Minibinder design against Coxiella burnetii oligoribonuclease

Target, oligoribonuclease from Coxiella burnetii: MDFSDDNLIWLDLEMTGLDPERDRIIEIATIVTNSHLDILAEGPAFAIHQPDKLLTAMDNWNTSHHTASGLLERVKNSSVDEVEAETLTLAFLEKYVSAGKSPLCGNSVCQDRRFLSRYMPRLNQFFHYRHLDVTTLKILAQRWAPQIAAAHIKESQHLALQDIRDSIEELRYYRAHLLNLSK

Starting binder: SFAREILNNRELLTALSEAMDAYYAFKKRKGGFDESHLDEFADELREKLREKFGKRLSPEEIEKVLEFAMKVVRRLQ

Here is the predicted structure of the unmutated complex.
Amino acid sequence: MDFSDDNLIWLDLEMTGLDPERDRIIEIATIVTNSHLDILAEGPAFAIHQPDKLLTAMDNWNTSHHTASGLLERVKNSSVDEVEAETLTLAFLEKYVSAGKSPLCGNSVCQDRRFLSRYMPRLNQFFHYRHLDVTTLKILAQRWAPQIAAAHIKESQHLALQDIRDSIEELRYYRAHLLNLSK
Amino acid sequence: SFAREILNNRELLTALSEAMDAYYAFKKRKGGFDESHLDEFADELREKLREKFGKRLSPEEIEKVLEFAMKVVRRLQ
């Protein structure tokens, strides 16, 4: 039985841009690990349908990267909307952890939190208000142990499920090389 | 929409969770999933939902969860 209130929910969103008031979520994925970072289950990854006008209004960076990753085509072909993606994500997560127990885990998750609060409020409420943000450790590694930071090679593919796997691996890397666990 | 009803009702959310578990179990058992499996899976899922939730959800609610799950399964193909 993999259910535990100590389990960690890892989340990544892809968006049309950086402003939750003007931009929309176009992909969501989640992974659940135990507290030791063993993956218990990978959740569904959804490309979320958005109107063509919104997609053509993306800046060059977003258009280029989402075209190259294949996400833009999946979004155009998807018939899953935000509420359906939210509902199915919650149906997955409830099998592994109680509402309100897991922090929001990932990289730079403050941005994801802003979009969740606006567009997926029930999913947003399912997380504890705290974050487990791997970018905090990245920032510290770059300043305190630049050789350790430079040895970790990470190339984002801008696909939510793979980016989550990369975040988990990044935290495992810092656990092994940056953090001085008990002597 | 019915998605919003599911979000606001714990029994509906649990039923949907069971439906998605059933889909992945079916897919694993068959070695994949395509359009030829839709009717067989729908029949199997309906029976499972009635057996497991027949005392907690109305027949109408069970059919709505089934329809929603089948809509999702078709979209995942």
């Amino acid at each position: 039985m993999d259910f535990s209130d100590d389990n960690l929910i890892w989340l990544d969103l892809e968006m049309t841009g950086l402003d939750p008031e003007r931009d929309r979520i176009i992909e969501i994925a989640t992974i659940v690990t135990n507290s030791h970072l063993d993956i218990l289950a990978e959740g569904p990854a959804f490309a979320i349908h958005q109107p063509d006008k919104l997609l053509t209004a993306m800046d060059n960076w977003n258009t280029s990267h989402h075209t190259a990753s294949g996400l833009l085509e999946r979004v155009k072909n998807s018939s899953v909307d935000e509420v359906e993606a939210e509902t199915l994500t919650l149906a997955f997560l409830e099998k592994y952890v109680s509402a309100g127990k897991s922090p929001l885990c990932g990289n730079s998750v403050c941005q994801d939190r802003r979009f969740l609060s606006r567009y997926m409020p029930r999913l947003n409420q399912f997380f504890h208000y705290r974050h487990l943000d791997v970018t905090t450790l990245k920032i510290l590694a770059q300043r305190w142990a630049p050789q350790i930071a430079a040895a970790h090679i990470k190339e984002s593919q801008h696909l939510a499920l793979q980016d989550i796997r990369d975040s988990i691996e990044e935290l495992r890397y810092y656990r092994a090389h940056l953090l001085n666990l008990s002597k | 929409s019915f998605a919003r009803e599911i979000l606001n009702n714990r029994e509906l959310l649990t039923a949907l969770s069971e439906a998605m578990d059933a889909y992945y179990a079916f897919k694993k058992r068959k070695g994949g999933f395509d359009e030829s499996h839709l009717d067989e899976f729908a029949d199997e899922l309906r029976e499972k939902l009635r057996e497991k939730f027949g005392k907690r959800l109305s027949p109408e609610e069970i059919e709505k969860v089934l329809e929603f799950a089948m809509k999702v399964v078709r979209r995942l193909q």

All structures and binding outcomes described here were predicted by computation, and none was measured.

Step 1 introduced E5D and L16M, and the design ranked worse than the start, which remained the incumbent. L16, in the binder's second helix, had rested against target L88 and A91, whereas binder E5 had no lasting contact. That made L16M the likelier cause, but the mutant could not be placed reliably on the target.

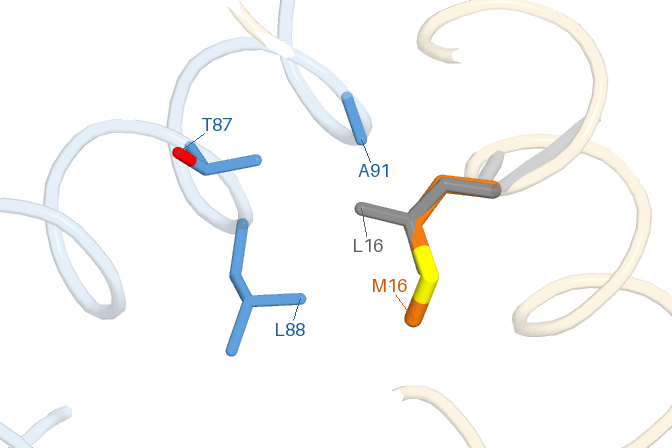
L16M beside target T87, L88 and A91, with the old side chain in gray, the new one in orange and target residues in blue. Throughout, dashed lines are the polar contacts of just the one model drawn; the discussion ignores those that don't recur across predictions.

In step 2, A3E, T14I and H37D lowered computed binding slightly and were dropped. Binder A3 had sat against target V83 and E84, with a backbone hydrogen bond to T87. Binder T14 had only grazed target E94, and H37 had no stable partner. A glutamate beside target E84 may have been repelled, though the new binding mode was uncertain.

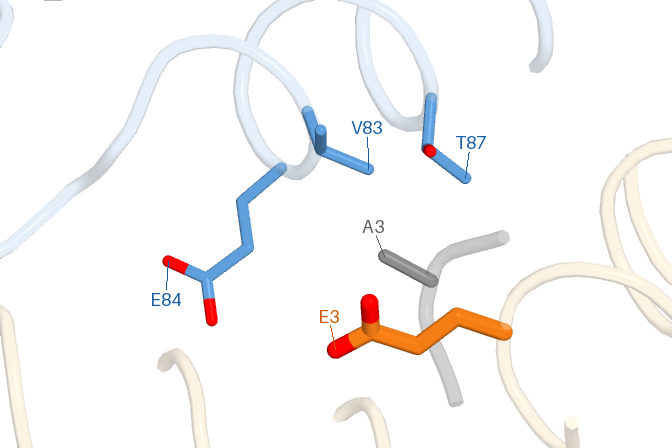
A3E with target V83, E84 and T87.

Step 3 combined A3L, N8E and D21Y and gave a poorer predicted binder, leaving the incumbent in place. Binder N8 had hydrogen-bonded to target R122, and binder D21 had formed a salt bridge with target K95. Tyrosine could not keep that charge pair, and leucine may have crowded the space A3 had occupied. No dependable pose was available to check either idea.

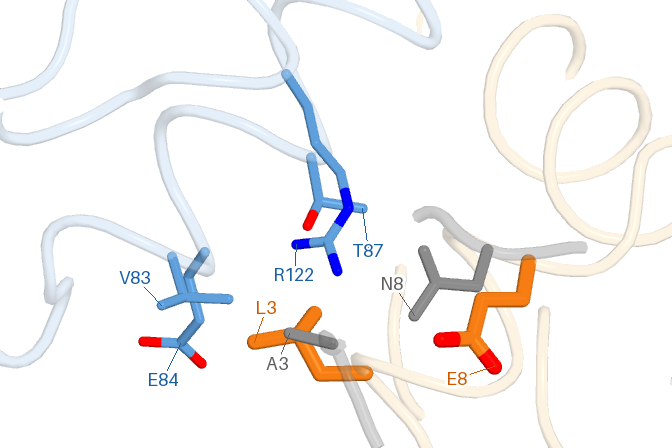
A3L and N8E with target V83, E84, T87 and R122.

The mutations of step 4, R10S, L16I and S17H, were disfavored by the calculation and not kept. All lay in binder helix 2, where R10 had paired with target E94, L16 had touched target L88 and A91, and S17 had hydrogen-bonded to the backbone of A91. The new placement was doubtful, but a lost charge, a β-branched side chain or a ring in place of serine could each have disturbed this fit.

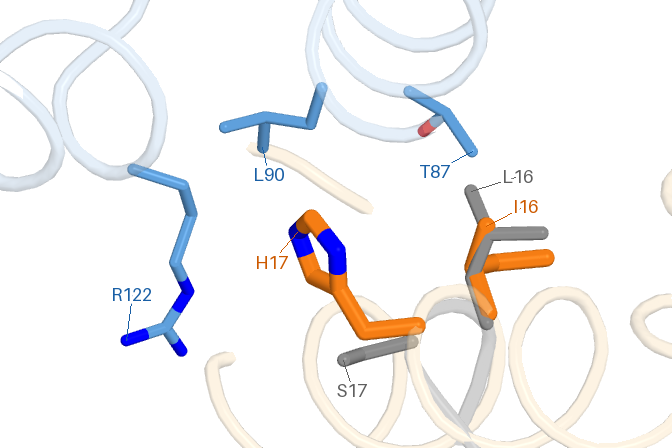
S17H and L16I near target T87, L90 and R122, with the old binder superimposed on the new pose.

With L7Q, L13T and K71Y in step 5, computed binding went down and the incumbent stood. Binder L7 had lain against target E86, T87 and R122, and binder L13 against target L90, A91 and E94. Binder K71 had formed a salt bridge with target E84. The mutant had no well-defined pose, plausibly because it gave up hydrophobic surface and a charge pair at once.

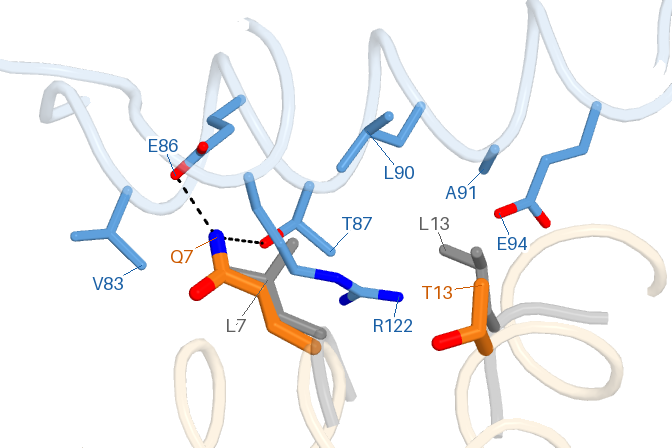
L7Q and L13T with target E86, T87, L90, A91, E94 and R122.

Step 6 brought N8D and F68Y, which were predicted to stabilize the complex and gave a new incumbent. Binder D8 turned the hydrogen bond with target R122 into a salt bridge. In helix 4, Y68 stayed against target E84 and added a hydrogen bond to it, but no longer touched L88. Contacts from binder A3 to target V83, M20 to L88 and K71 to E84 also disappeared. The new polar bonds seemed to outweigh these losses, although neither mutation was tested alone.

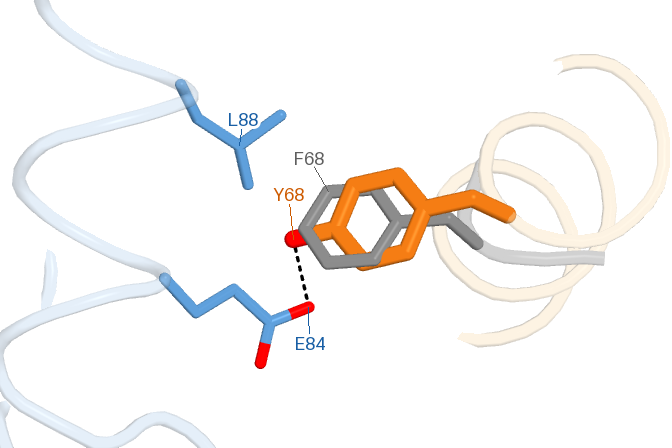
F68Y with target E84 and L88.

Step 7 tried A3F, L7D and S17D, ranked far worse than this incumbent and was discarded. Phenylalanine added bulk where binder A3 had closely approached target T87. The aspartates fell at positions that had faced acidic residues, L7 against target E86 and S17 against target E94. Crowding and repulsion were reasonable suspects, but the resulting pose could not be trusted.

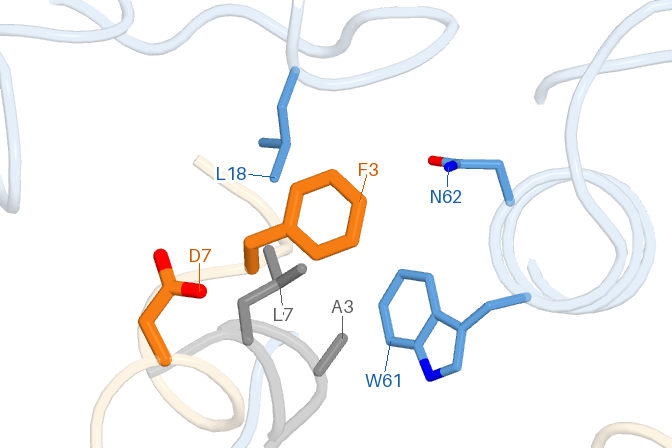
A3F and L7D near target L18, W61 and N62, with the old binder overlaid on the new pose.

In step 8, L7G, D8G and T14I made a poorer predicted binder, and the incumbent held. Binder G7 only brushed target T87, G8 lost the salt bridge to target R122, and I14 reached target E94 no better than threonine had. Binder R4 shifted from target V83 to R122, and binder R10 gained contacts with E94, while S17 lost its hydrogen bond to target A91. Besides removing contacts, adjacent glycines may have loosened helix 1.

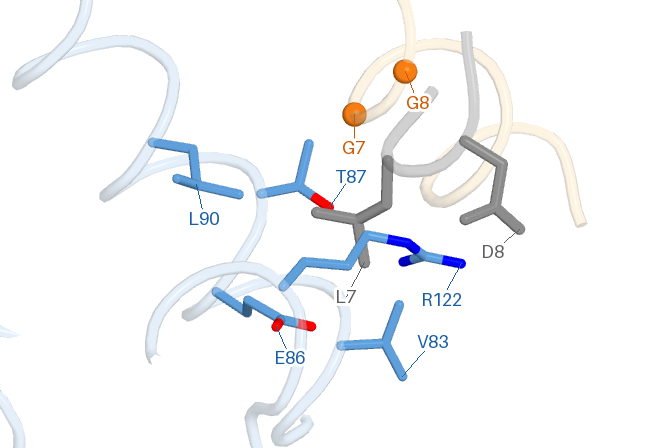
L7G and D8G with target V83, E86, T87, L90 and R122.

R4A and V72E, in step 9, sent computed binding sharply down and were rejected. Binder R4 had leaned on target V83, and V72 in helix 4 on target L88. Alanine shortened the first side chain, and glutamate put a charge at a position facing leucine, where shedding water would be costly. The mutant's placement was too uncertain to separate these effects.

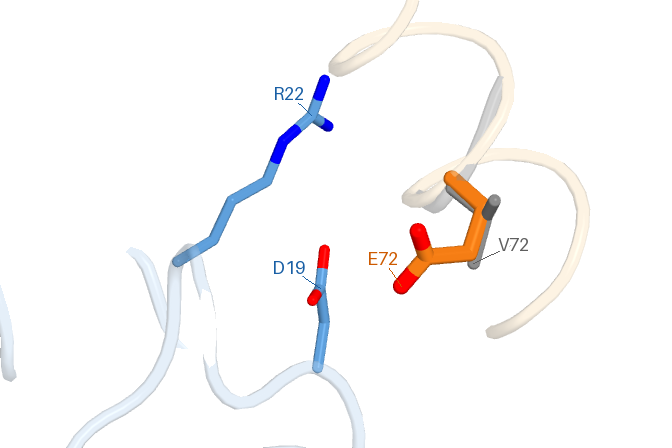
V72E near target D19 and R22, with the old binder superimposed on the new pose.

Step 10 made L7R, T14S and M20L, ranked far better and became the incumbent. Binder R7 kept leucine's contacts with target E86, T87 and R122 and added a salt bridge to E86, despite lying near the positive charge of R122. Arginine's long stem can pack much as leucine does while its tip pairs with an acid. Binder S14 gained a hydrogen bond to target E94, L20 lightly touched target L88 and A91, and A3 settled against target E84. The added polar bonds probably helped, but the gain belonged to the mutations as a set.

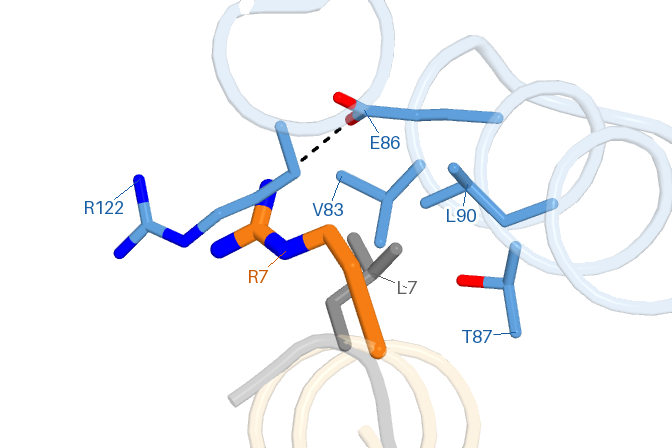
L7R with target V83, E86, T87, L90 and R122.

Step 11, with R7D and S17Y, was predicted to destabilize the complex greatly and was not carried forward. Aspartate reversed the charge that had paired with target E86. Tyrosine was probably too large for the site of binder S17, tucked against target A91, E94 and K95. No reliable new contacts could be assigned.

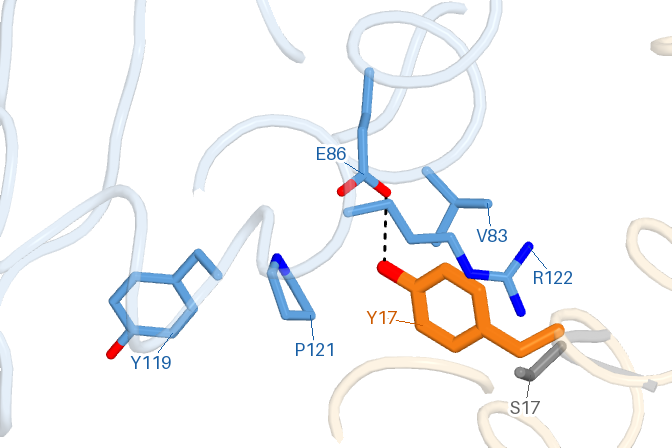
S17Y with target V83, E86, Y119, P121 and R122, the old binder overlaid on the new pose.

For I6L, L16M and Y68L in step 12, computed binding fell steeply, so the incumbent stayed. Binder I6 had rested on target T87, and binder L16 on target L88 and A91. Leucine at position 68 could not supply tyrosine's hydrogen bond to target E84. With the pose unresolved, the lost bond and the altered hydrophobic shapes both remained possible causes.

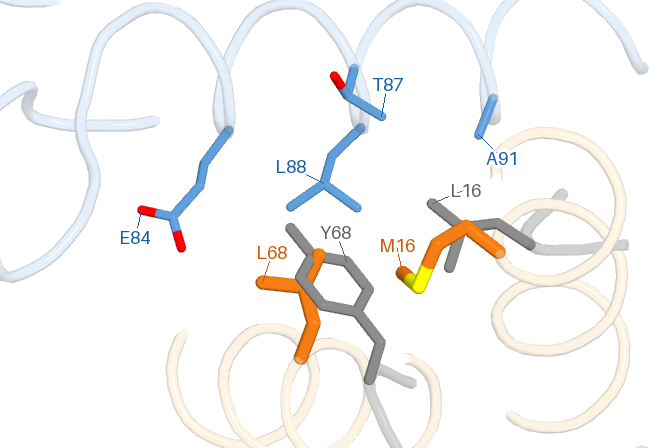
L16M and Y68L with target E84, T87, L88 and A91.

Step 13 introduced R7Y, L13G and R75L, giving a much poorer predicted binder that was set aside. Binder R7 and R75 had formed salt bridges with target E86 and E84, respectively, and L13 had covered target L90, A91 and E94. Removing contacts from helices 1, 2 and 4 together may explain why no convincing pose emerged.

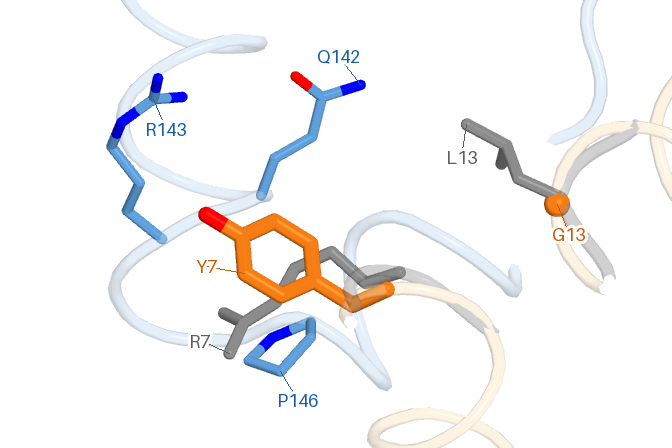
R7Y and L13G near target Q142, R143 and P146, with the old binder superimposed on the new pose.

In step 14, D8N and S17D were strongly disfavored by the calculation and dropped. Asparagine removed the charge that had paired binder position 8 with target R122. Aspartate at position 17 lacked serine's hydroxyl for the backbone of target A91 and may have been repelled by E94. These readings rested on the old contacts, since the new arrangement was unreliable.

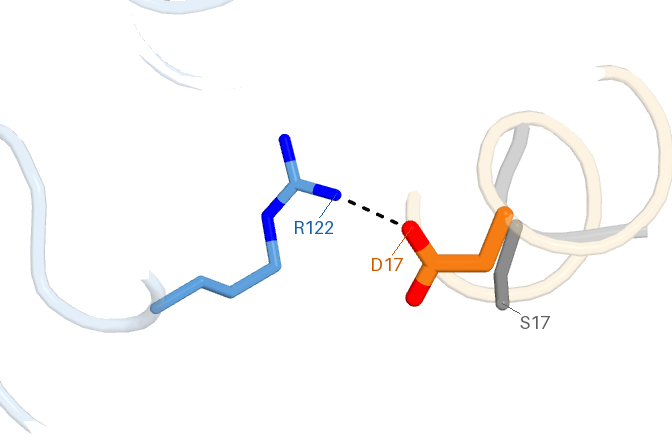
S17D near target R122, with the old binder overlaid on the new pose.

Step 15 carried E11D, Y24L and K64R, and computed binding went up, making this design the incumbent. None of these positions, in binder helices 2 and 4, held a persistent target contact before or after. Elsewhere, binder L13 lost its contact with target E94. The contacts did not explain the improvement.

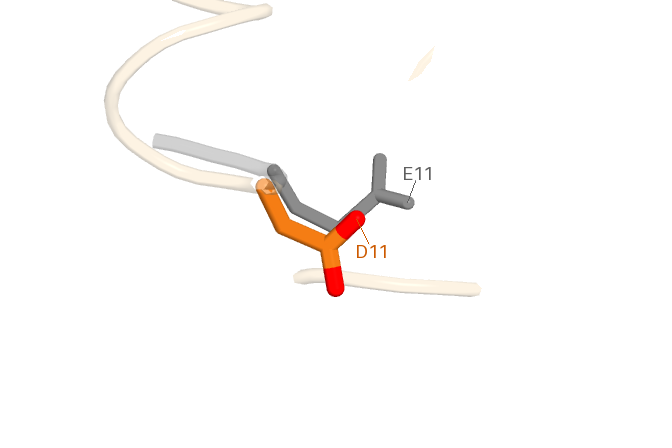
E11D, with no target residue near enough to be drawn.

Step 16 tested R7A, D8N and L13F, ranked far worse and left the incumbent unchanged. Binder A7 made only a backbone hydrogen bond to target R122, and N8 had no steady partner, so the salt bridges to target E86 and R122 were gone. The bonds from binder A3 to target T87, S14 to E94 and D21 to K95 went too. Binder F13 spread across target T87, L90, A91 and E94, and contacts formed from binder R4 to target D81, S17 to E94 and L20 to A91, but these apparently did not compensate.

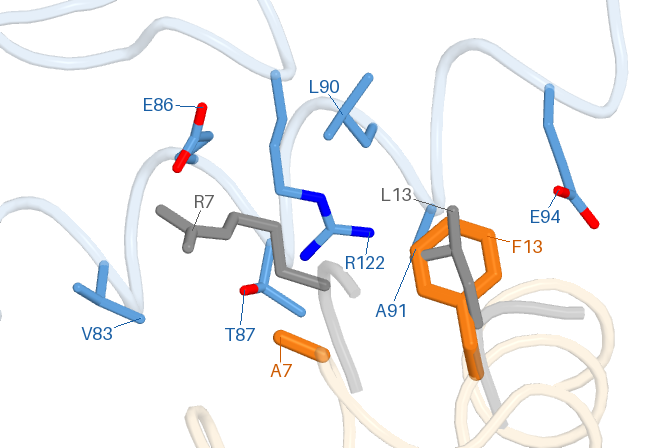
L13F and R7A with target E86, T87, L90, A91, E94 and R122.

The best design was the incumbent from step 15, carrying L7R, N8D, E11D, T14S, M20L, Y24L, K64R and F68Y. It ranked far better than the start, and its interface was predicted with confidence.

Final binder: SFAREIRDNRDLLSALSEALDAYLAFKKRKGGFDESHLDEFADELREKLREKFGKRLSPEEIERVLEYAMKVVRRLQ

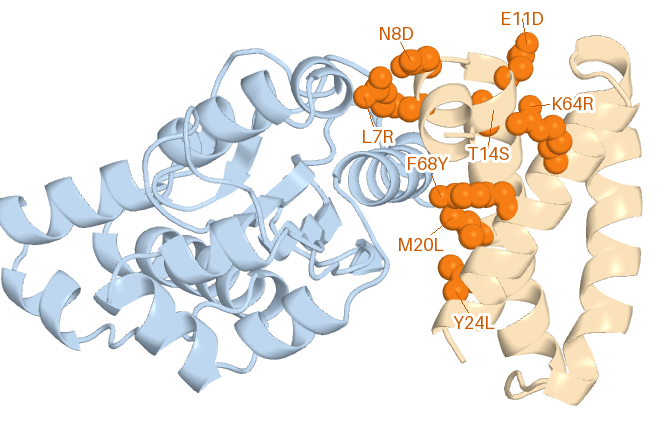
The final complex, with the target in pale blue, the binder in pale orange and side chains that differ from the start as orange spheres.

Overall, the predictions favored a binder that covered the target helix from V83 to K95 with close-fitting side chains and paired with the surrounding charges. In binder helix 1, this meant arginine at 7 for target E86 and aspartate at 8 for target R122, supported by a small A3, R4 against target V83 and I6 against T87. In helix 2, it meant leucines at 13 and 16 over target L90 and A91, serines at 14 and 17 for target E94 and the A91 backbone, and acidic E18 and D21 for target K95. In helix 4, Y68 and R75 offered target E84 a hydrogen bond and a salt bridge, while nonpolar V72 met target L88.

The calculation disfavored designs with larger or acidic residues at binder positions 3 and 17, an acidic or very small residue at 7, a glutamate at 72, replacements for L13 or L16, or the loss of D8 or Y68. Every mutation was tried alongside others, so these preferences were inferred from combinations. They pointed toward keeping the hydrophobic contacts and small residues where the two proteins lay closest, and adding complementary polar groups around them.